A tyrosine, with its broad ring and polar tip, is the most distinctive residue of the site studied here, on a CesT family type III secretion system chaperone from Variovorax. Every structure and binding outcome below is computed rather than measured.

Target sequence: MNTTEFEDVCRATADALRVEARLDADGRCSLSIDGVEVLVDHDEEGDAFACYVDLGSAEPFNRAGVCEQLLALNLSEHAQHGGSYAFEPQFSRAIFCANFAEASVLGVDELADLLRYYVDKTEHARRVVVDPSIDSHRTEDSTSCLFAGRLA

Starting binder: MSLTREELREIFDALLERARERGISEPILAIVAPIFERSQSDPGDMEAALELFRRMYRRHERREEARRR

Here is the predicted structure of the unmutated complex.
């Protein structure tokens, strides 16, 4: 899908979500869904949408704890909803990343459904970014079961 | 009335089989099936993934109906 087609998809997707599309100079689309910033980009060569849900900024004193919890979320089944958690160190922001292949076939309404789904599913992670201690003791109880599968 | 994990799994498997038979596009199936498989630790997550799939399935069916006319 070319740049013009991608821009048209972004505007139509924003209309389906009842939000405004903000296209930047690099051809990426920013959406605010229920106050959550989402960035949509297109890999033209791979025909995929790259979607990034902003989870918020980590305070310097919380940064190591936030990164630890994002890694724990990647290990747990919550983070396996078809994407992964990441940390952008230059701006100290936590991000959920998901890619959707065959963007030209996927469709506007399907993209809108997926963006809304991931905004809803990252609510817990956004709380962890604010206070990473809320999950530390629950994660330890889960770890032993996950390592049992490692030797298979 | 909450459904059990087992009931949710049965509903998903039936819907998935039906979607394949009716020719729902592989990109949609490739996205929603892993989402559901990964959600099985929590019935609430399973219900959300199933609702996502149902919405996409119903929309696909309406598009196919309109295209035949």
């Amino acid at each position: 899908m070319n740049t013009t087609e991608f821009e048209d998809v972004c505007r139509a997707t924003a209309d389906a979500l009842r939000v405004e599309a903000r296209l930047d100079a690099d051809g990426r689309c920013s959406l605010s869904i229920d106050g959550v910033e989402v960035l949509v980009d297109h890999d033209e060569e791979g025909d995929a949408f790259a979607c990034y849900v902003d989870l918020g900024s980590a305070e310097p004193f919380n940064r190591a704890g936030v990164c630890e919890q994002l890694l724990a979320l990647n290990l747990s089944e919550h983070a396996q909803h078809g994407g992964s958690y990441a940390f952008e160190p230059q701006f100290s922001r936590a991000i959920f990343c998901a890619n959707f292949a065959e963007a030209s076939v996927l469709g506007v309404d399907e993209l809108a459904d997926l963006l809304r789904y991931y905004v809803d599913k990252t609510e817990h992670a956004r709380r962890v970014v604010v206070d990473p201690s809320i999950d530390s003791h629950r994660t330890e109880d889960s770890t032993s079961c996950l390592f049992a599968g490692r030797l298979a | 009335m909450s459904l059990t994990r087992e009931e949710l799994r049965e509903i998903f498997d039936a819907l998935l089989e039906r979607a394949r038979e009716r020719g729902i596009s592989e990109p949609i199936l490739a996205i929603v099936a892993p989402i559901f498989e990964r959600s099985q630790s929590d019935p609430g997550d399973m219900e959300a993934a199933l609702e996502l799939f149902r919405r996409m399935y119903r929309r696909h069916e309406r598009r196919e109906e309109a295209r035949r006319r």

The tyrosine is the target's Y117, which shares a helical surface with L114 and the acidic D109, E110 and D113. The 69-residue starting minibinder, our first baseline, has no reliable predicted placement on the target. All mutations are in the binder.

## Variant 1: four scattered sites

With I31V+S41I+A49N+R59W, predicted affinity falls. The mutations span helix 2, the following loop and helix 3. Neither this variant nor the baseline docks convincingly, so no contacts explain the difference.

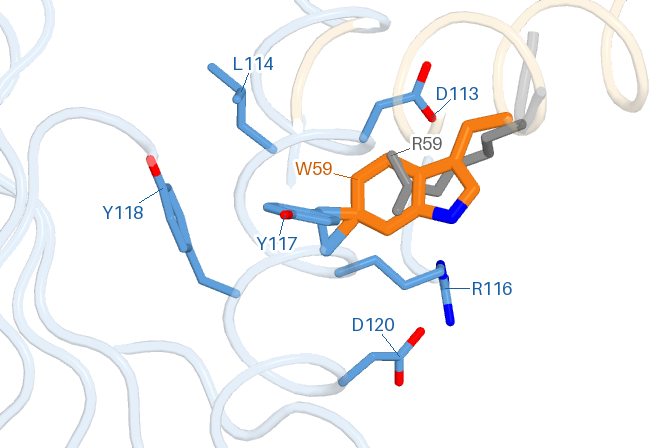
R59W near target D113, L114 and Y117, with the old binder overlaid on the new pose (old side chain gray, new orange, target residues blue). These views use one predicted model apiece and draw its polar contacts as dashes; some don't hold up in repeat predictions, and the text doesn't count them.

## Variant 2: position 38

R38A increases predicted affinity and becomes the baseline. The binder now takes a definite pose, with A38 on helix 2 grazing the target's E77, H81 and G82. Such a close approach probably suits a methyl group better than a long arginine.

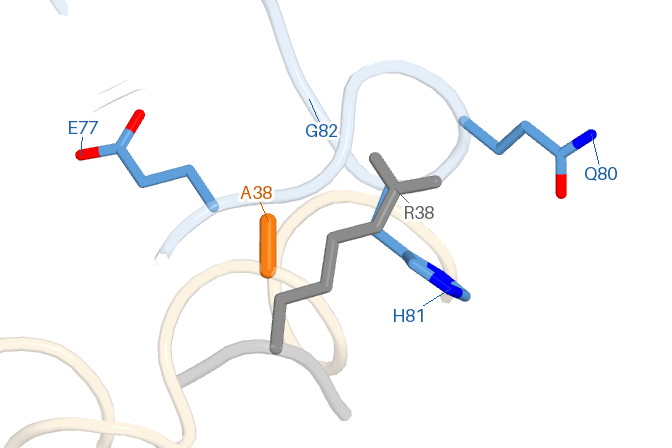
R38A near target E77, H81 and G82.

## Variant 3: two isoleucines

Predicted affinity falls sharply with A38I+M56I, and the pose is no longer reliable. Isoleucine may crowd the target's H81 and G82 at position 38. On helix 3, it may also fit less well than the flexible M56, which lies against target E110 and L114.

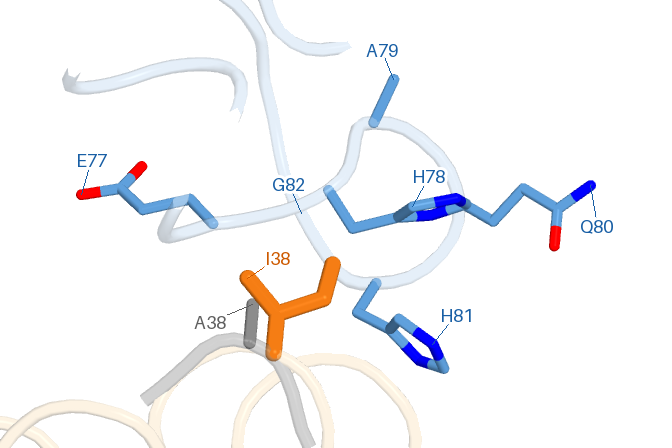
A38I overlaid on the earlier pose, near target E77, H81 and G82.

## Variant 4: positions 49 and 59

A49L+R59E brings a large decrease in predicted affinity and leaves the placement uncertain. In the baseline, R59 on helix 3 forms salt bridges with the target's D109, E110 and D113, which would be expected to repel glutamate. Leucine also adds bulk where A49 just reaches target Y117.

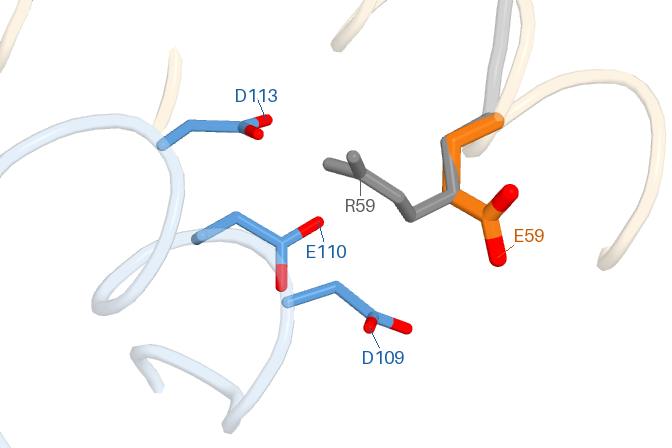
R59E overlaid on the earlier pose, near target D109, E110 and D113.

## Variant 5: position 63

R63N leaves predicted affinity essentially unchanged, and the baseline stays. R63, late in helix 3, pairs with the target's D109 and E110, whereas asparagine makes no lasting contact. These salt bridges seem dispensable, perhaps because R59 already serves both acids.

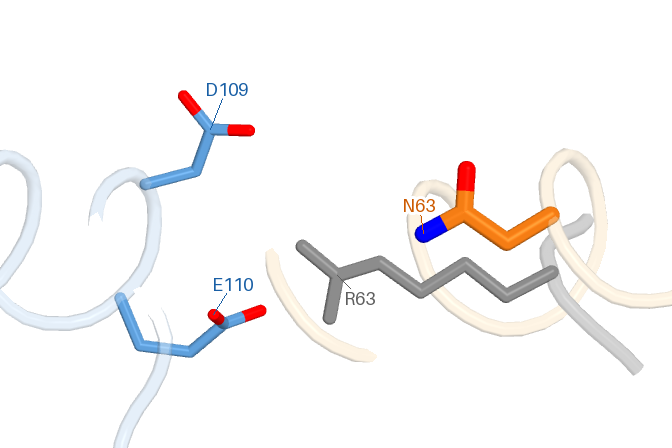
R63N near target D109 and E110.

## Variant 6: positions 5 and 27

Under R5K+P27A, predicted affinity rises substantially, and both mutations are kept. Position 5, on helix 1, stays clear of the target. On helix 2, P27 rests against target E102 and V105, while alanine retains only E102. Removing the rigid proline ring may let the helix settle better, although the two mutations are not tested separately.

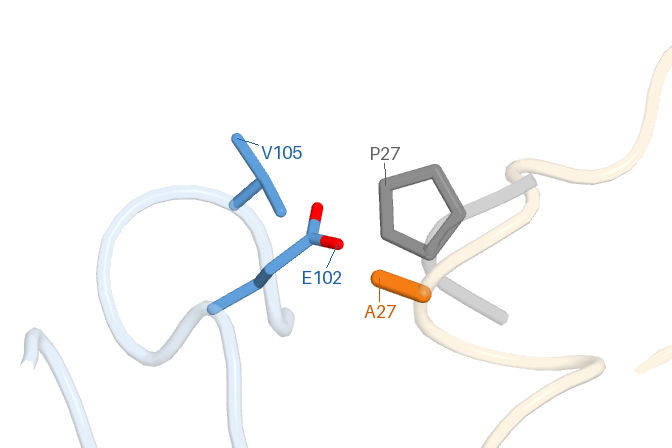
P27A near target E102 and V105.

## Variant 7: helices 2 and 3

For I35F+E37H+L52N+M56N, predicted affinity decreases steeply and no dependable pose remains. The binder's L52 lies against target D113 and Y117, and M56 against E110 and L114, so two asparagines probably strip away useful nonpolar surface. Phenylalanine also enlarges position 35, which meets target Y117 and Y118, while histidine replaces a glutamate that only brushes H81.

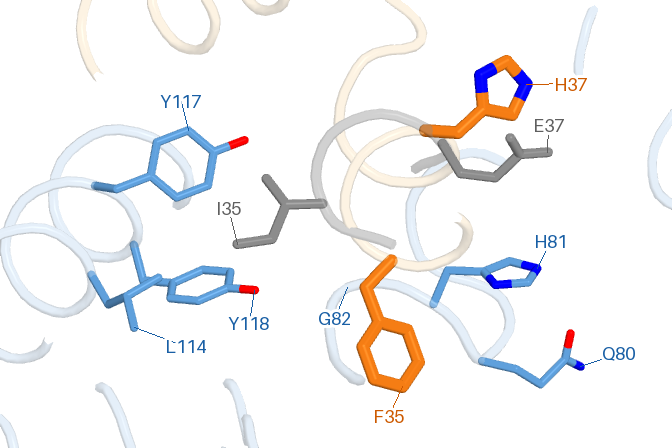
I35F+E37H overlaid on the earlier pose, near target H81, Y117 and Y118.

## Variant 8: positions 28, 41 and 59

I28D+S41D+R59I makes predicted affinity fall heavily, with no convincing docking. On helix 2, I28 leans on the target's E110, so aspartate would put like charges together, and isoleucine cannot replace the salt bridges of R59. The loop residue S41 only skims target S76.

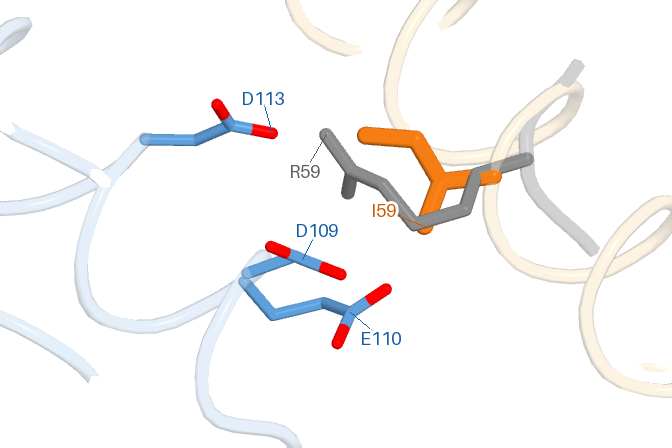
R59I overlaid on the earlier pose, near target D109, E110 and D113.

## Variant 9: mainly helix 3

Predicted affinity decreases greatly with E37S+A49K+L52M+R55M, and the pose becomes doubtful. The binder's A49, L52 and R55 together cover target Y117 and D113. Lysine may be too long beside the ring, and M55 removes a positive charge next to the acid, but neither effect is isolated.

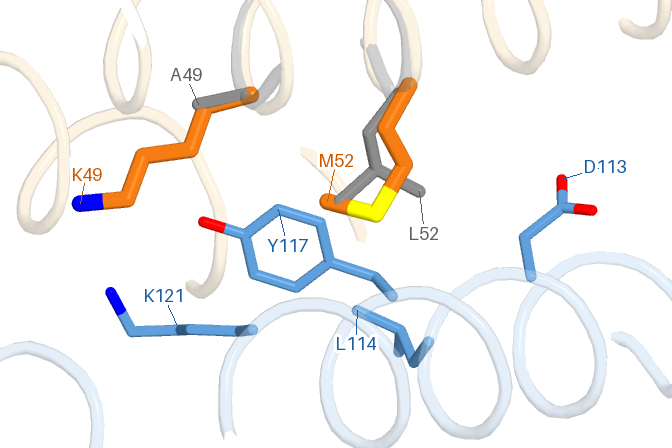
L52M+A49K overlaid on the earlier pose, near target D113, Y117 and K121.

## Variant 10: positions 35, 49 and 59

With I35L+A49G+R59H, predicted affinity falls a long way, although the binder still docks. H59 touches the target's D109 and E110 and hydrogen-bonds to D113, but the salt bridges are gone, plausibly because histidine is mostly uncharged. L35 contacts target H81 instead of the two tyrosines, and G49 still grazes Y117.

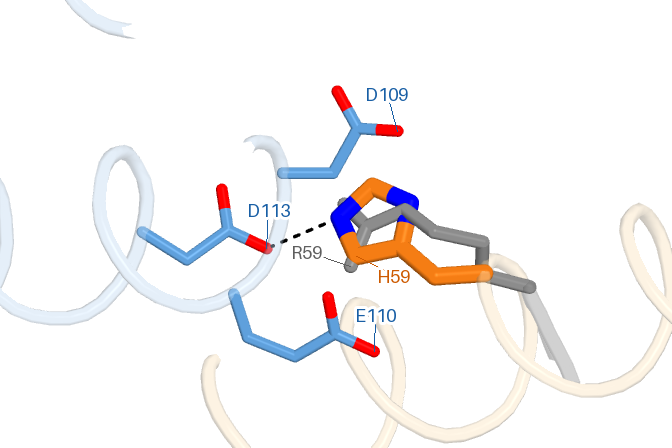
R59H near target D109, E110 and D113.

## Variant 11: positions 38, 41 and 52

A38L+S41N+L52I produces a steep fall in predicted affinity and an unreliable pose. Leucine, like arginine and isoleucine, may be too large for position 38 beside target H81 and G82. Branching closer to the backbone at position 52 could also disturb the fit against target Y117.

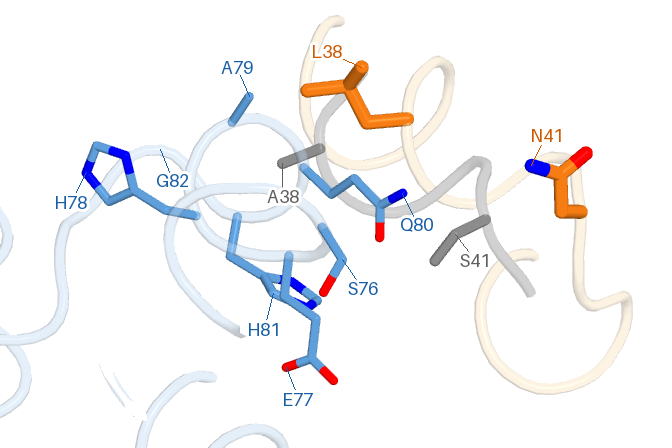
A38L+S41N near target S76, E77, H81 and G82.

## Variant 12: two methionines, two amides

Given I31M+E37M+S41N+R59Q, predicted affinity decreases sharply and the placement is unresolved. I31, on helix 2, sits against the target's hydrophobic F100, L106 and L114, a patch that methionine may fill less snugly. Glutamine also removes the charge at position 59, which could equally account for the loss.

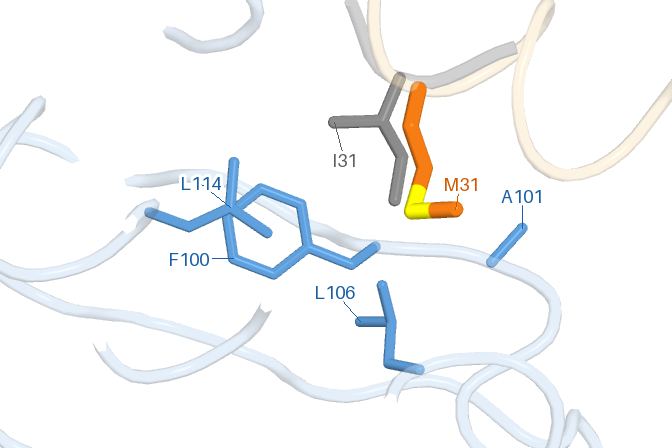
I31M near target F100, L106 and L114.

## Variant 13: two tyrosines

I35Y+R59Y sends predicted affinity down sharply, leaving no trustworthy pose. A ring at position 35 may crowd the target's Y117 and Y118, and a neutral one at 59 cannot form salt bridges with the acidic patch.

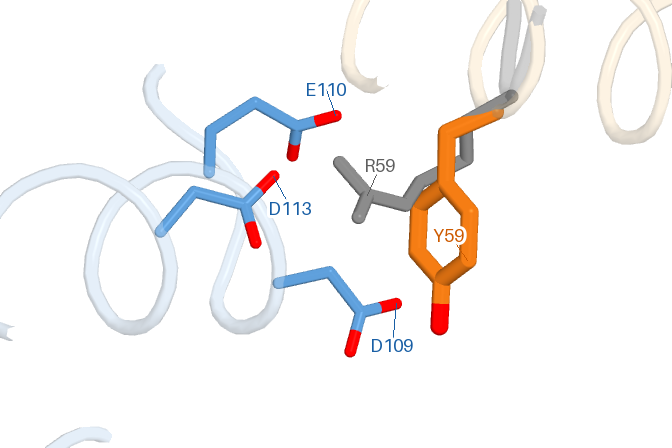
R59Y overlaid on the earlier pose, near target D109, E110 and D113.

## Variant 14: positions 1, 30 and 61

Predicted affinity rises with M1G+A30N+E61V, which becomes the baseline. These positions, at the N terminus and on helices 2 and 3, have no persistent target contact before or after, and R59 loses its salt bridge to target D109. The contacts do not explain the gain.

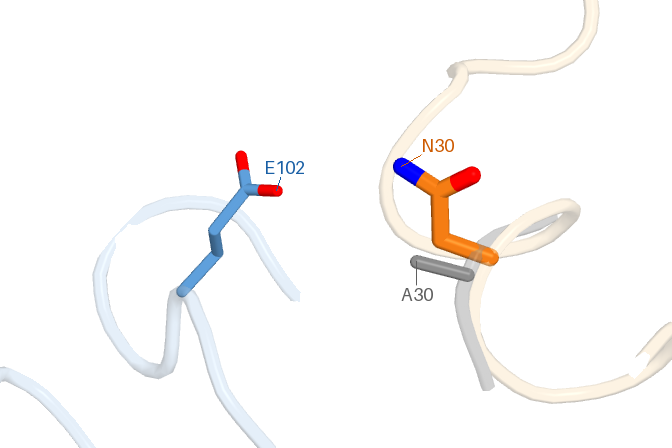
A30N near target E102.

## Variant 15: mainly helix 2

With A27G+I28Y+P34M+R55Q, predicted affinity decreases greatly and the docking is uncertain. Glycine removes the methyl group touching target E102 and may loosen helix 2, while tyrosine adds bulk against E110. Glutamine forfeits the salt bridge that R55 makes with target D113 in this baseline. The binder's P34 has no stable contact to lose.

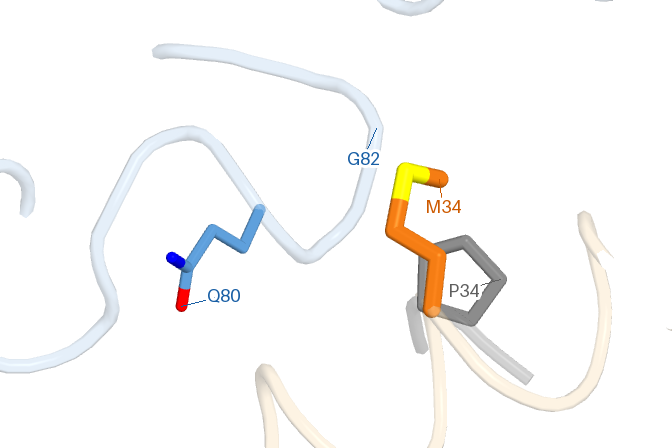
P34M overlaid on the earlier pose, near target Q80 and G82.

## Variant 16: positions 11, 35, 40 and 41

I11R+I35A+Q40L+S41G increases predicted affinity and is carried forward. Positions 11, 40 and 41 make no sustained target contact either way. A35 touches the target's Y117 and Y118 more lightly than isoleucine does, while A49 now presses on Y117, and the salt bridge from binder D45 to target K121 disappears. The smaller residue may let helix 3 approach the tyrosine, though no variant isolates this.

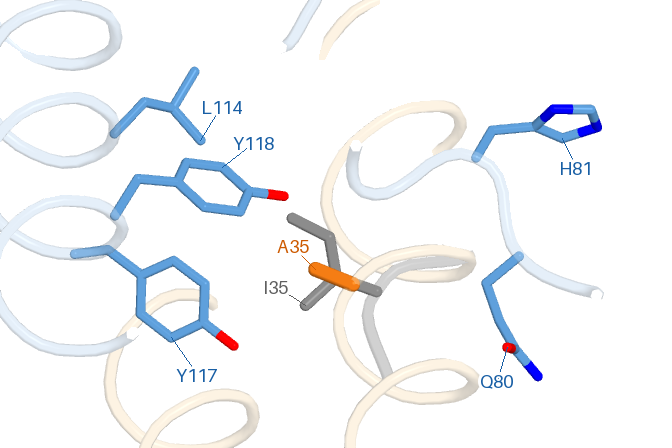
I35A near target H81, Y117 and Y118.

## What the target asks of a binder

Variant 16 is the best design overall, with a well-defined modelled interface and far higher predicted affinity than the start.

Final binder: GSLTKEELRERFDALLERARERGISEAILNIVAPAFEASLGDPGDMEAALELFRRMYRRHVRREEARRR

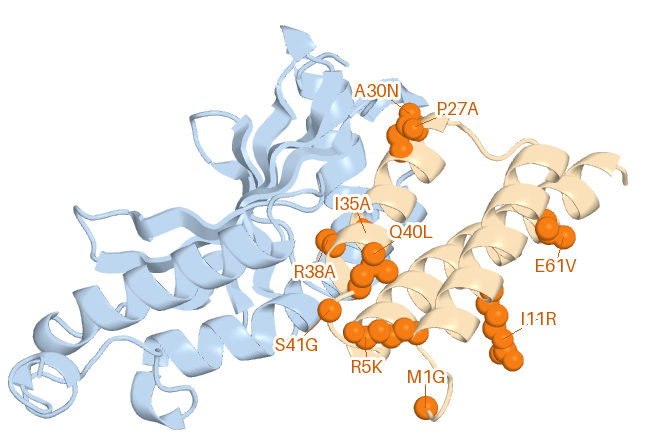
The final complex, with the target pale blue, the binder pale orange and side chains that differ from the start as orange spheres.

The predictions favor a nonpolar center on helices 2 and 3. The binder's I31 meets target F100, L106 and L114, M56 also covers L114, and A49 and L52 lie against Y117. Around them, binder A27, I28 and P34 contact target E102, E110 and H81, respectively.

Beside this center, the predictions favor positive charge facing the target's D109, E110 and D113. Every variant that replaces the binder's R59 fares worse, though always alongside other mutations. R55 adds contact with target D113, whereas the salt bridges of R63 appear optional.

Elsewhere, the models prefer alanine at binder positions 27, 35, 38 and 49, with only position 38 supported by a single mutation. They argue against bulky residues at 38 and 49, aromatic rings at 35, polar replacements for L52 and M56, and acids at 28 or 59.